Client: My target, a RelE family toxin from a Burkholderiaceae type II toxin-antitoxin system, presents a site where lysines surround aromatic and aliphatic side chains, next to a strand edge. How does a nanobody cope with charge, nonpolar surface and exposed backbone all at once?

The target sequence is MKTCELKFHPVAKNEWYELDAEVRRQMKKKLGERLKNPHVKSARLRDMPGCFYKIKLKTVGYRLVYEVVGEDAEIVVWAIGKRERNQAYLSAKRRTDSVG

The starting nanobody is QVQLVQSGGGLVQAGGSLRLSCAASVRNFRYYFLGWYRQAPGKQRELVADILGSDLTDYADSGKGRFTISRDNAKNTVYLQMNRLKPEDTAVYYCHAEEAGNPTNEAWGQGTQVTVSS

The two are predicted to dock like this:
Amino acid sequence: MKTCELKFHPVAKNEWYELDAEVRRQMKKKLGERLKNPHVKSARLRDMPGCFYKIKLKTVGYRLVYEVVGEDAEIVVWAIGKRERNQAYLSAKRRTDSVG
Amino acid sequence: QVQLVQSGGGLVQAGGSLRLSCAASVRNFRYYFLGWYRQAPGKQRELVADILGSDLTDYADSGKGRFTISRDNAKNTVYLQMNRLKPEDTAVYYCHAEEAGNPTNEAWGQGTQVTVSS
């Protein structure tokens, strides 16, 4: 089984560093699960071109948007944000649109 | 059944540098989250640095700006470069590995003493 490499968009990396330690711990656990099984149908973001998915931390109200690229070679985290006003999704969409 | 073998460490004067190494015996090393912890006498084990994926690093405030964690997936090895060492960095340092998505599959290295003299 081929293992996905984990990478972060530069702005998403800054958003990660702004999280408190407990939120980072929970997000790390979820990212680990997705590295083994990146295509989670119920988490798919179909309004974006490509294989984009979300991770939701129910109890702390954070979301993370990632893309699976290169025939499952990489997971790229595009955005992290609080659930309110769909911030992570809108940020990810803005960042991916600016690339192309 | 991850086995972690540490090397490096020892006695160094304040202001000096050390590089700790930790080699893992696993097939899919890049599938593991890696970290370095330390424990001084009478204190709880504390996180020093960890690395997620290829380049997302995080550091405890006590070592930020002085310590660098890195990994070499071709050699199944994680490193901790420690610069500008202080006496308060004196501790036993442990590497830690945890399988992504399966955190009960984890291991600790045997520990490496770092002693910083003034």

Consultant: It begins mainly with CDR2, numbering sequentially along each chain. Binder L52 and L56 lie against target W16, binder S54 pairs with the backbone of target L6, and binder D55 forms a salt bridge with target K13. CDR1 and CDR3 meet the target helix bearing K28, G32 and K36. All structures and outcomes here are computed rather than measured, so any effect on binding may be mistaken. Each mutant is compared with the parent, the best design up to that point.

Client: Take R30→A/G53→W. Binder R30 in CDR1 grazes target T3, and G53 in CDR2 grazes target L6.

Consultant: The mutant ranks worse and has no reliable modelled pose. Tryptophan may be too bulky beside the target strand, but the lost arginine could also matter.

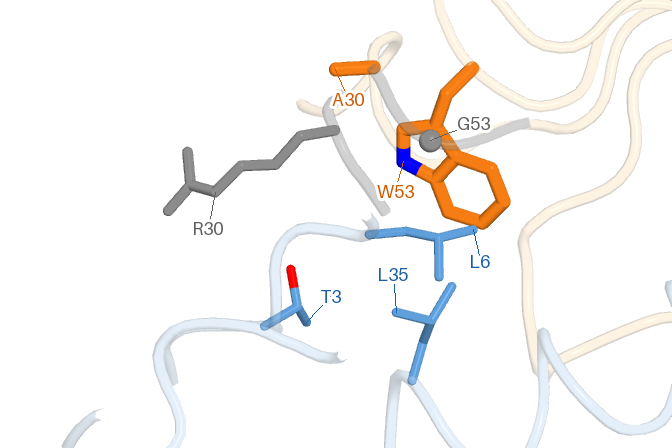
R30→A/G53→W near target T3, L6 and L35, with old side chains gray, new ones orange and target residues blue. Each close-up shows one of several predicted models, with close polar atoms joined by dashes; the description keeps to bonds found in a majority of the models.

Client: And G53→W/T57→W? The backbone of binder T57, also in CDR2, hydrogen-bonds to target Y17.

Consultant: That pair is predicted to be damaging, with the placement uncertain. A backbone bond can survive a side-chain swap in principle, but two large rings may distort the loop that presents it.

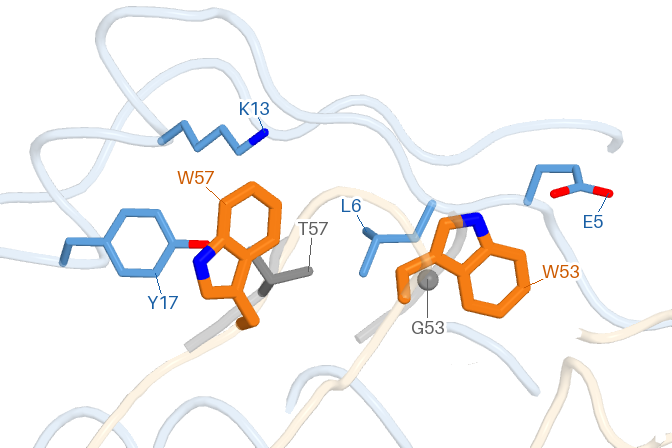
G53→W/T57→W with target E5, L6, K13 and Y17.

Client: What about L52→I/A100→L? Binder L52 rests on target W16 and K28, and A100 in CDR3 on target G32.

Consultant: It is a poorer predicted binder, without a trustworthy pose. Isoleucine branches closer to the backbone and leucine is larger than alanine, so either could upset the fit. This mutant alone cannot separate them.

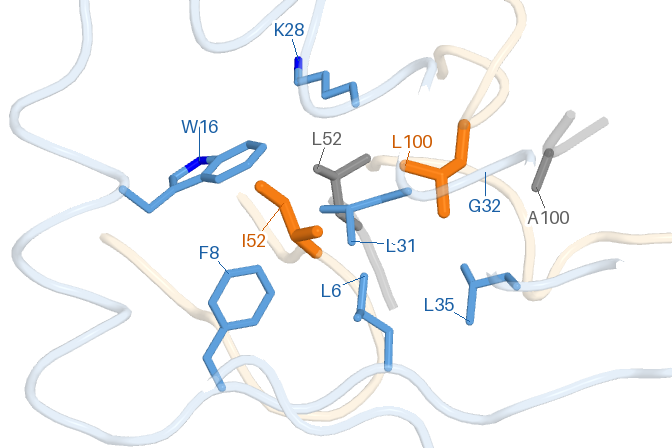
L52→I/A100→L among target W16, K28, G32 and L35.

Client: L52→D/G53→E puts acids near the target's lysines, replacing the leucine on target W16 and K28 and the glycine beside target L6.

Consultant: It ranks far worse, and no dependable complex emerges. Carboxylates are costly to strip of water, and these would probably face nonpolar surface despite the positive charge nearby.

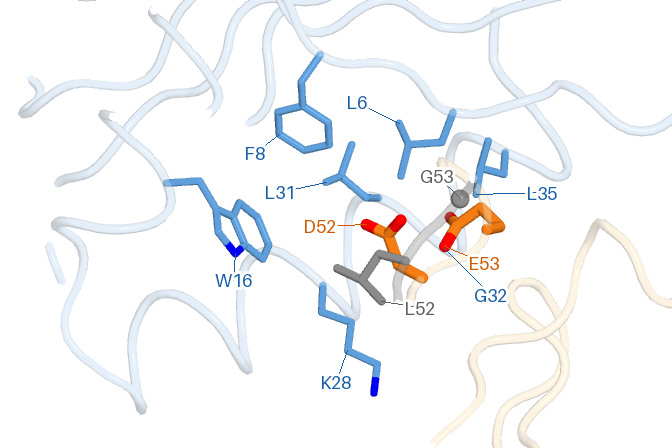
L52→D/G53→E laid onto the parent's pose, with target L6, F8, W16 and K28.

Client: How does D55→F fare, trading the salt bridge to target K13 for a ring?

Consultant: The substitution is computed to be unfavorable, leaving the pose unresolved. Phenylalanine cannot pair with the lysine's charge, which suggests that the aspartate helps locate CDR2.

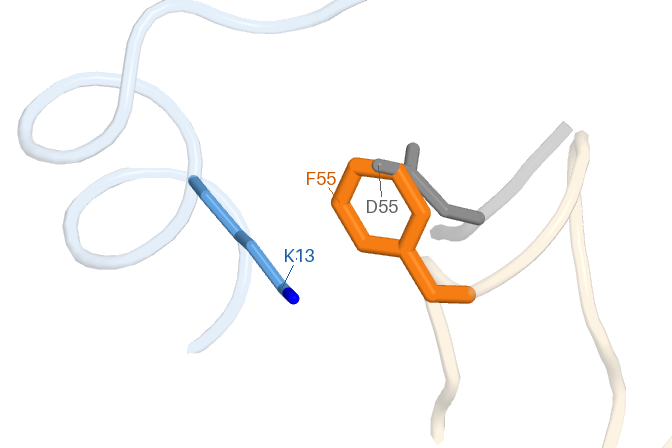
D55→F beside target K13.

Client: Consider G53→L/S54→G. Binder G53 only brushes target L6, whereas S54 bonds to it backbone to backbone.

Consultant: This mutant ranks worse, with no clear binding mode. Leucine might crowd the strand, or the new glycine might loosen the pairing. Every mutant so far that replaces G53 falls behind, though always with a second substitution present.

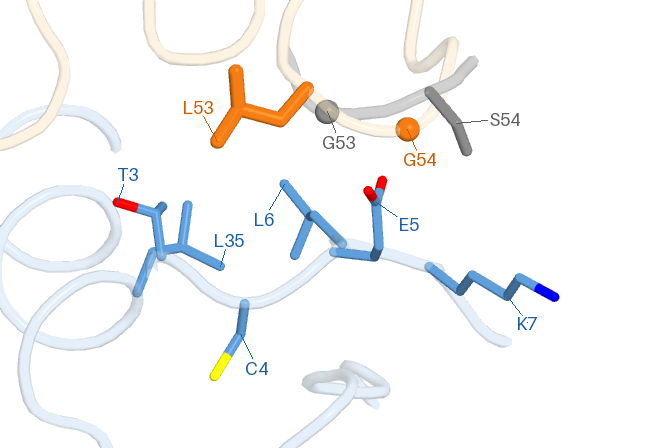
G53→L/S54→G along target residues T3 to K7.

Client: What does G101→Y do? That CDR3 glycine makes only glancing contact with target G32, E33 and K36.

Consultant: Tyrosine there is predicted to be damaging, and its contacts cannot be assigned with confidence. The loop may need glycine's small size or flexibility to pass the helix.

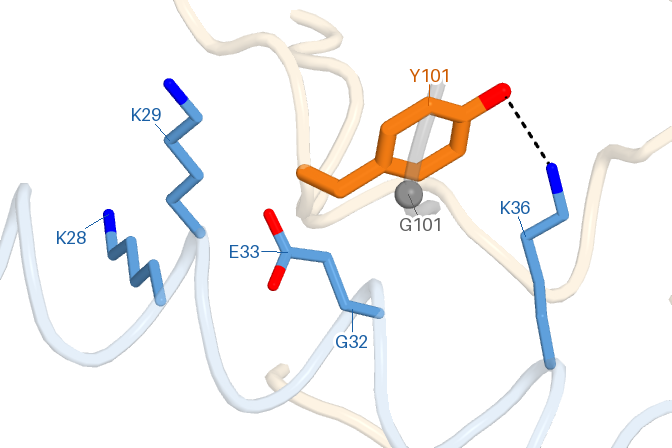
G101→Y facing target G32, E33 and K36.

Client: And Y31→D in CDR1? The tyrosine leans on target T3 and K36 and hydrogen-bonds to the K36 backbone.

Consultant: It is predicted to be tolerated, ranking about level, so the parent stays. Aspartate touches target T3 and hydrogen-bonds to it, while the K36 contacts and the backbone bond between binder S54 and target L6 disappear. The ring seems dispensable, with gains and losses perhaps cancelling.

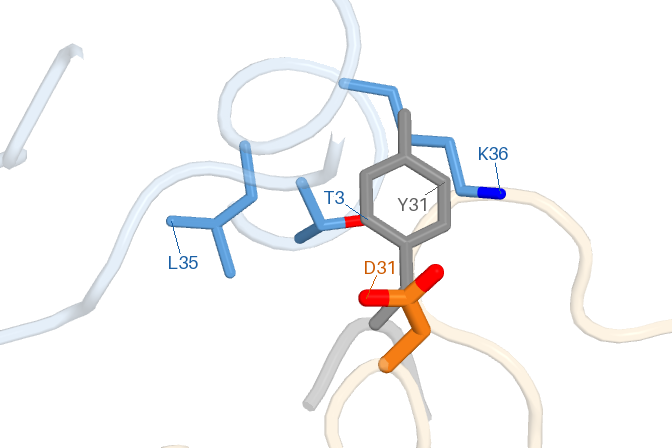
Y31→D near target T3, L35 and K36.

Client: A100→S adds a hydroxyl to the alanine that sits on target G32. What follows?

Consultant: A poorer predicted binder, with no settled pose. The hydroxyl may find no partner on this stretch of helix, where a nonpolar group would be easier to bury.

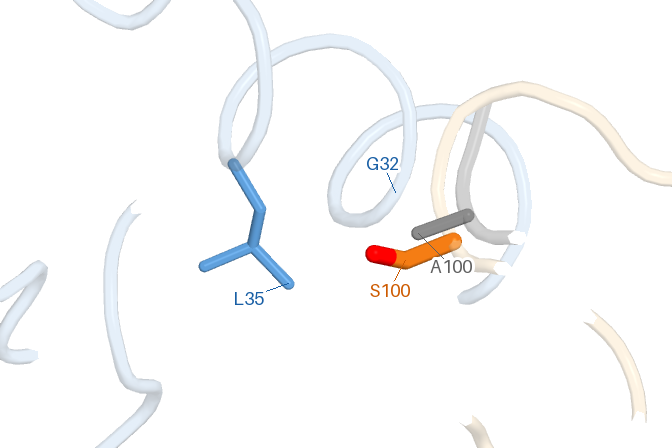
A100→S beside target G32 and L35.

Client: What of F33→E/A100→Y? Binder F33 in CDR1 covers target K28, G32 and L35, and A100 shares the G32 contact.

Consultant: Together they are computed to be unfavorable, and the docking is uncertain. Glutamate gives up a broad nonpolar face and tyrosine may be oversized, but neither can be singled out.

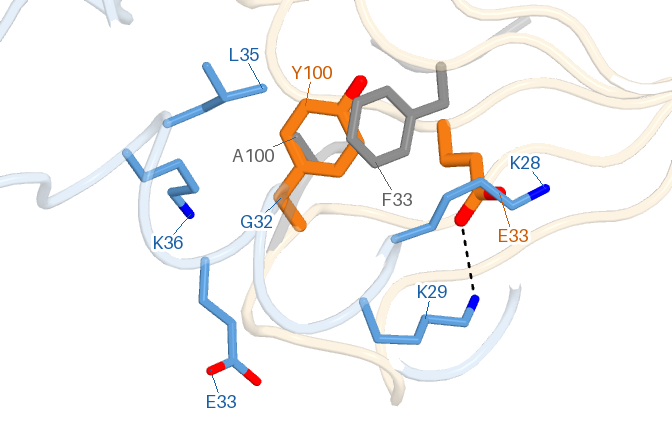
F33→E/A100→Y against target K28, G32, L35 and K36.

Client: Then A100→L by itself, again replacing the alanine on target G32?

Consultant: It ranks better and becomes the parent. Leucine reaches target K28, probably using the hydrocarbon stem of the lysine. Binder L52 gains target L6 and F8, and binder S54 adds a hydrogen bond to the L6 backbone. Meanwhile binder F33 loses target G32 and L35, and binder Y31 leaves target T3. The nanobody seems to settle toward the strand. This also points to L52→I as the liability in the earlier pair.

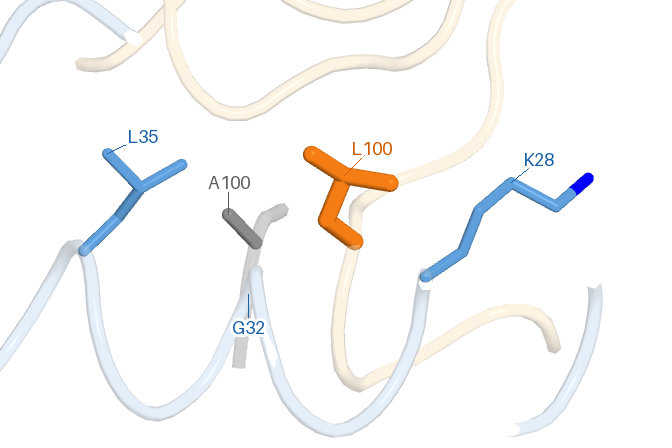
A100→L with target K28, G32 and L35.

Client: On that parent, what about F33→A/L56→G? Binder F33 now contacts target K28, and L56 nestles among target F8, K13, W16 and Y17.

Consultant: The predicted damage is large, and no credible pose remains. Both substitutions remove nonpolar bulk. Emptying the aromatic patch around binder L56 looks costly, though F33→A may contribute.

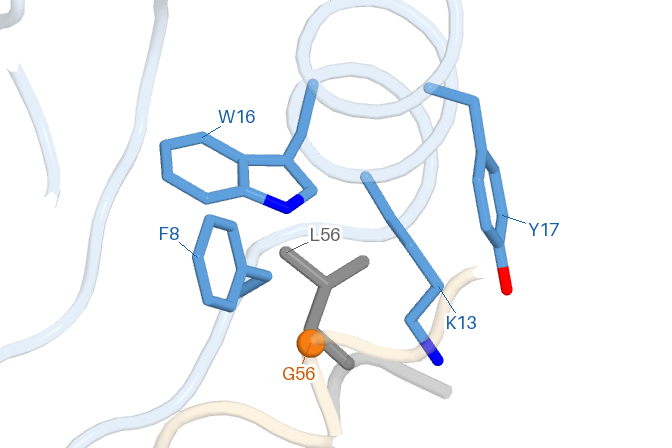
L56→G with target F8, K13, W16 and Y17.

Client: And F33→L/S54→G? The phenylalanine lies on target K28, and the serine hydrogen-bonds to the backbone of target L6.

Consultant: The mutant ranks worse. Leucine keeps the K28 contact, but glycine makes no lasting contact. Binder L52 loses target F8 and W16, and binder D55 loses target K7. Binder D50 and D58 gain salt bridges to target K28, and binder L100 picks up target G32, without making up the difference. CDR2 plausibly slips when its strand pairing goes, although neither substitution is isolated.

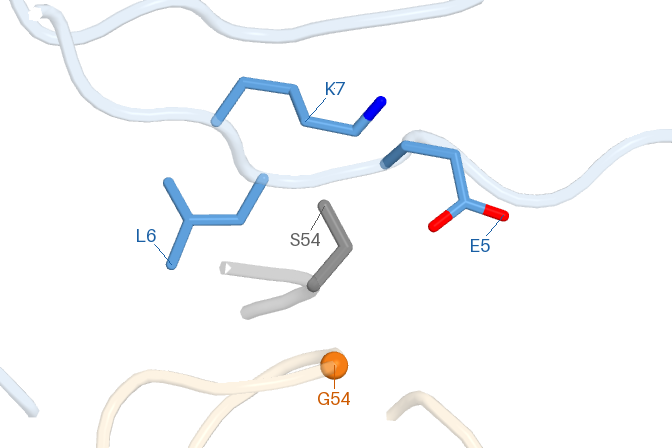
S54→G beside target E5, L6 and K7.

Client: How about Y31→N? In this parent the tyrosine rests on target L35.

Consultant: That is predicted to be advantageous, and it joins L100 in the parent. Asparagine sits against target T3 instead. A short polar side chain may suit this edge of the site, as the tolerated aspartate suggested. The contacts don't explain why only asparagine gains, and the two arise in different parents.

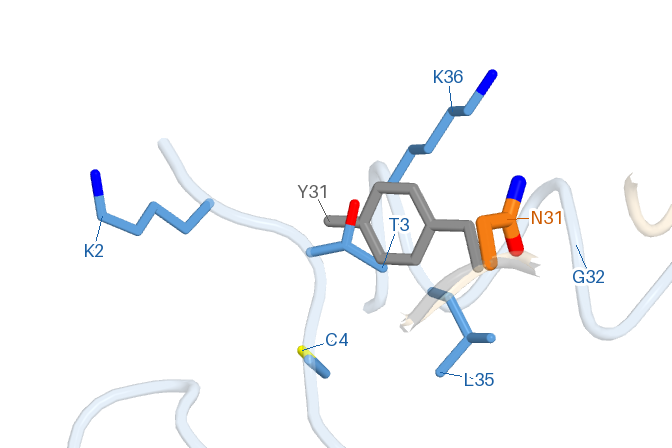
Y31→N near target T3, L35 and K36.

Client: What happens with D58→N/E106→S? Binder D58 in CDR2 starts out in a salt bridge with target R24 but now scarcely reaches it, and E106 in CDR3 has no stable target contact.

Consultant: This is a better predicted binder, and both substitutions carry forward. Asparagine lies against target Y17, serine stays off the interface, and binder R30 comes near target K2, a like charge. A neutral amide may suit the tyrosine ring better than a poorly paired acid, but the credit cannot be divided between the substitutions.

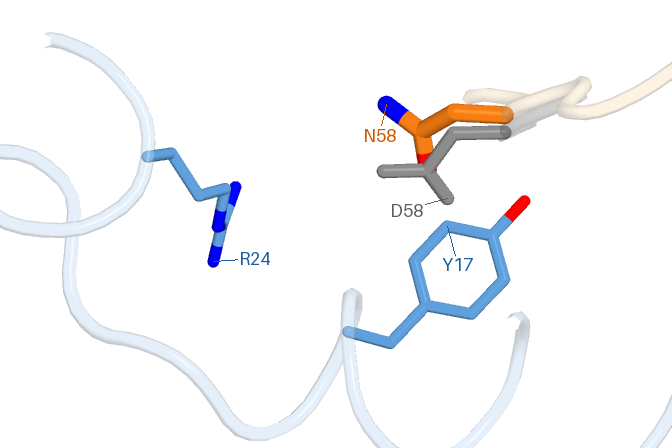
D58→N with target Y17 and R24.

Client: And D55→E? Besides its salt bridge to target K13, the aspartate now touches target K7 and K13, hydrogen-bonds to the backbone of target F8, and bonds to K13 through its own backbone.

Consultant: It ranks far worse, with no convincing pose. The charge is unchanged, so the extra methylene probably carries the carboxylate out of its network. Taken with D55→F, this suggests that both charge and reach matter.

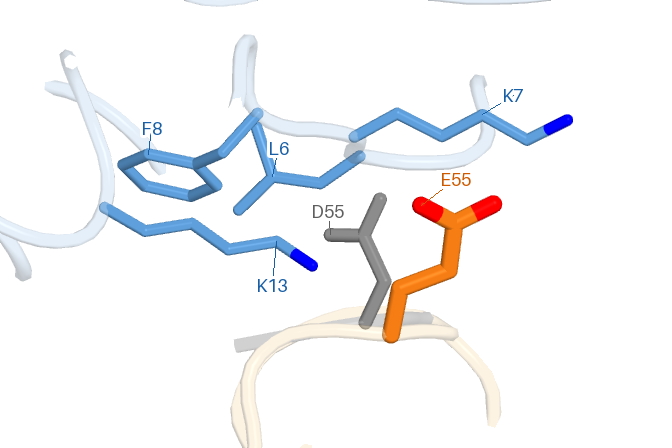
D55→E among target L6, K7, F8 and K13.

Client: Which design comes out best overall?

Consultant: The one carrying Y31→N/D58→N/A100→L/E106→S. It ranks far better than the start, and its interface is predicted with confidence.

Its sequence is QVQLVQSGGGLVQAGGSLRLSCAASVRNFRNYFLGWYRQAPGKQRELVADILGSDLTNYADSGKGRFTISRDNAKNTVYLQMNRLKPEDTAVYYCHAEELGNPTNSAWGQGTQVTVSS

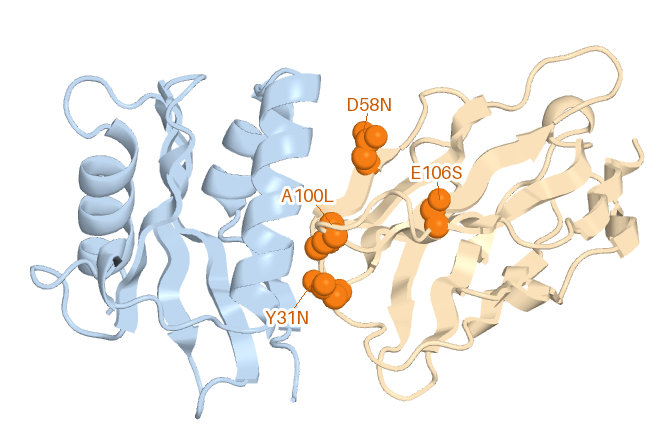
The final complex, with the target pale blue, the binder pale orange and the side chains that differ from the start as orange spheres.

Client: So what does this target want from a binder?

Consultant: The predictions favor a closely fitted CDR2. Binder L52 and L56 cover the nonpolar patch of target L6, F8, W16 and Y17. Binder S54 pairs with the target strand at L6, and the short acid D55 links target K13 with the F8 backbone. Binder T57 and a neutral N58 meet target Y17. The evidence is most direct for D55, since the others change only in pairs.

Along the helix, they favor leucine at binder position 100, joining F33 on target K28, with glycine kept at 101. Binder E99 retains its salt bridge to target K36, though no mutant probes it. In CDR1, a small polar N31 suits target T3, which binder N28 and R30 also contact.

They disfavor lengthening D55 or making it aromatic, serine at binder position 100 and tyrosine at 101. More tentatively, they argue against isoleucine at 52, bulk at 53, and stripping the side chains from 33, 54 or 56. Despite the target's many lysines, acids appear useful only where they fit precisely, and mutants that put them in place of L52 or F33 rank worse.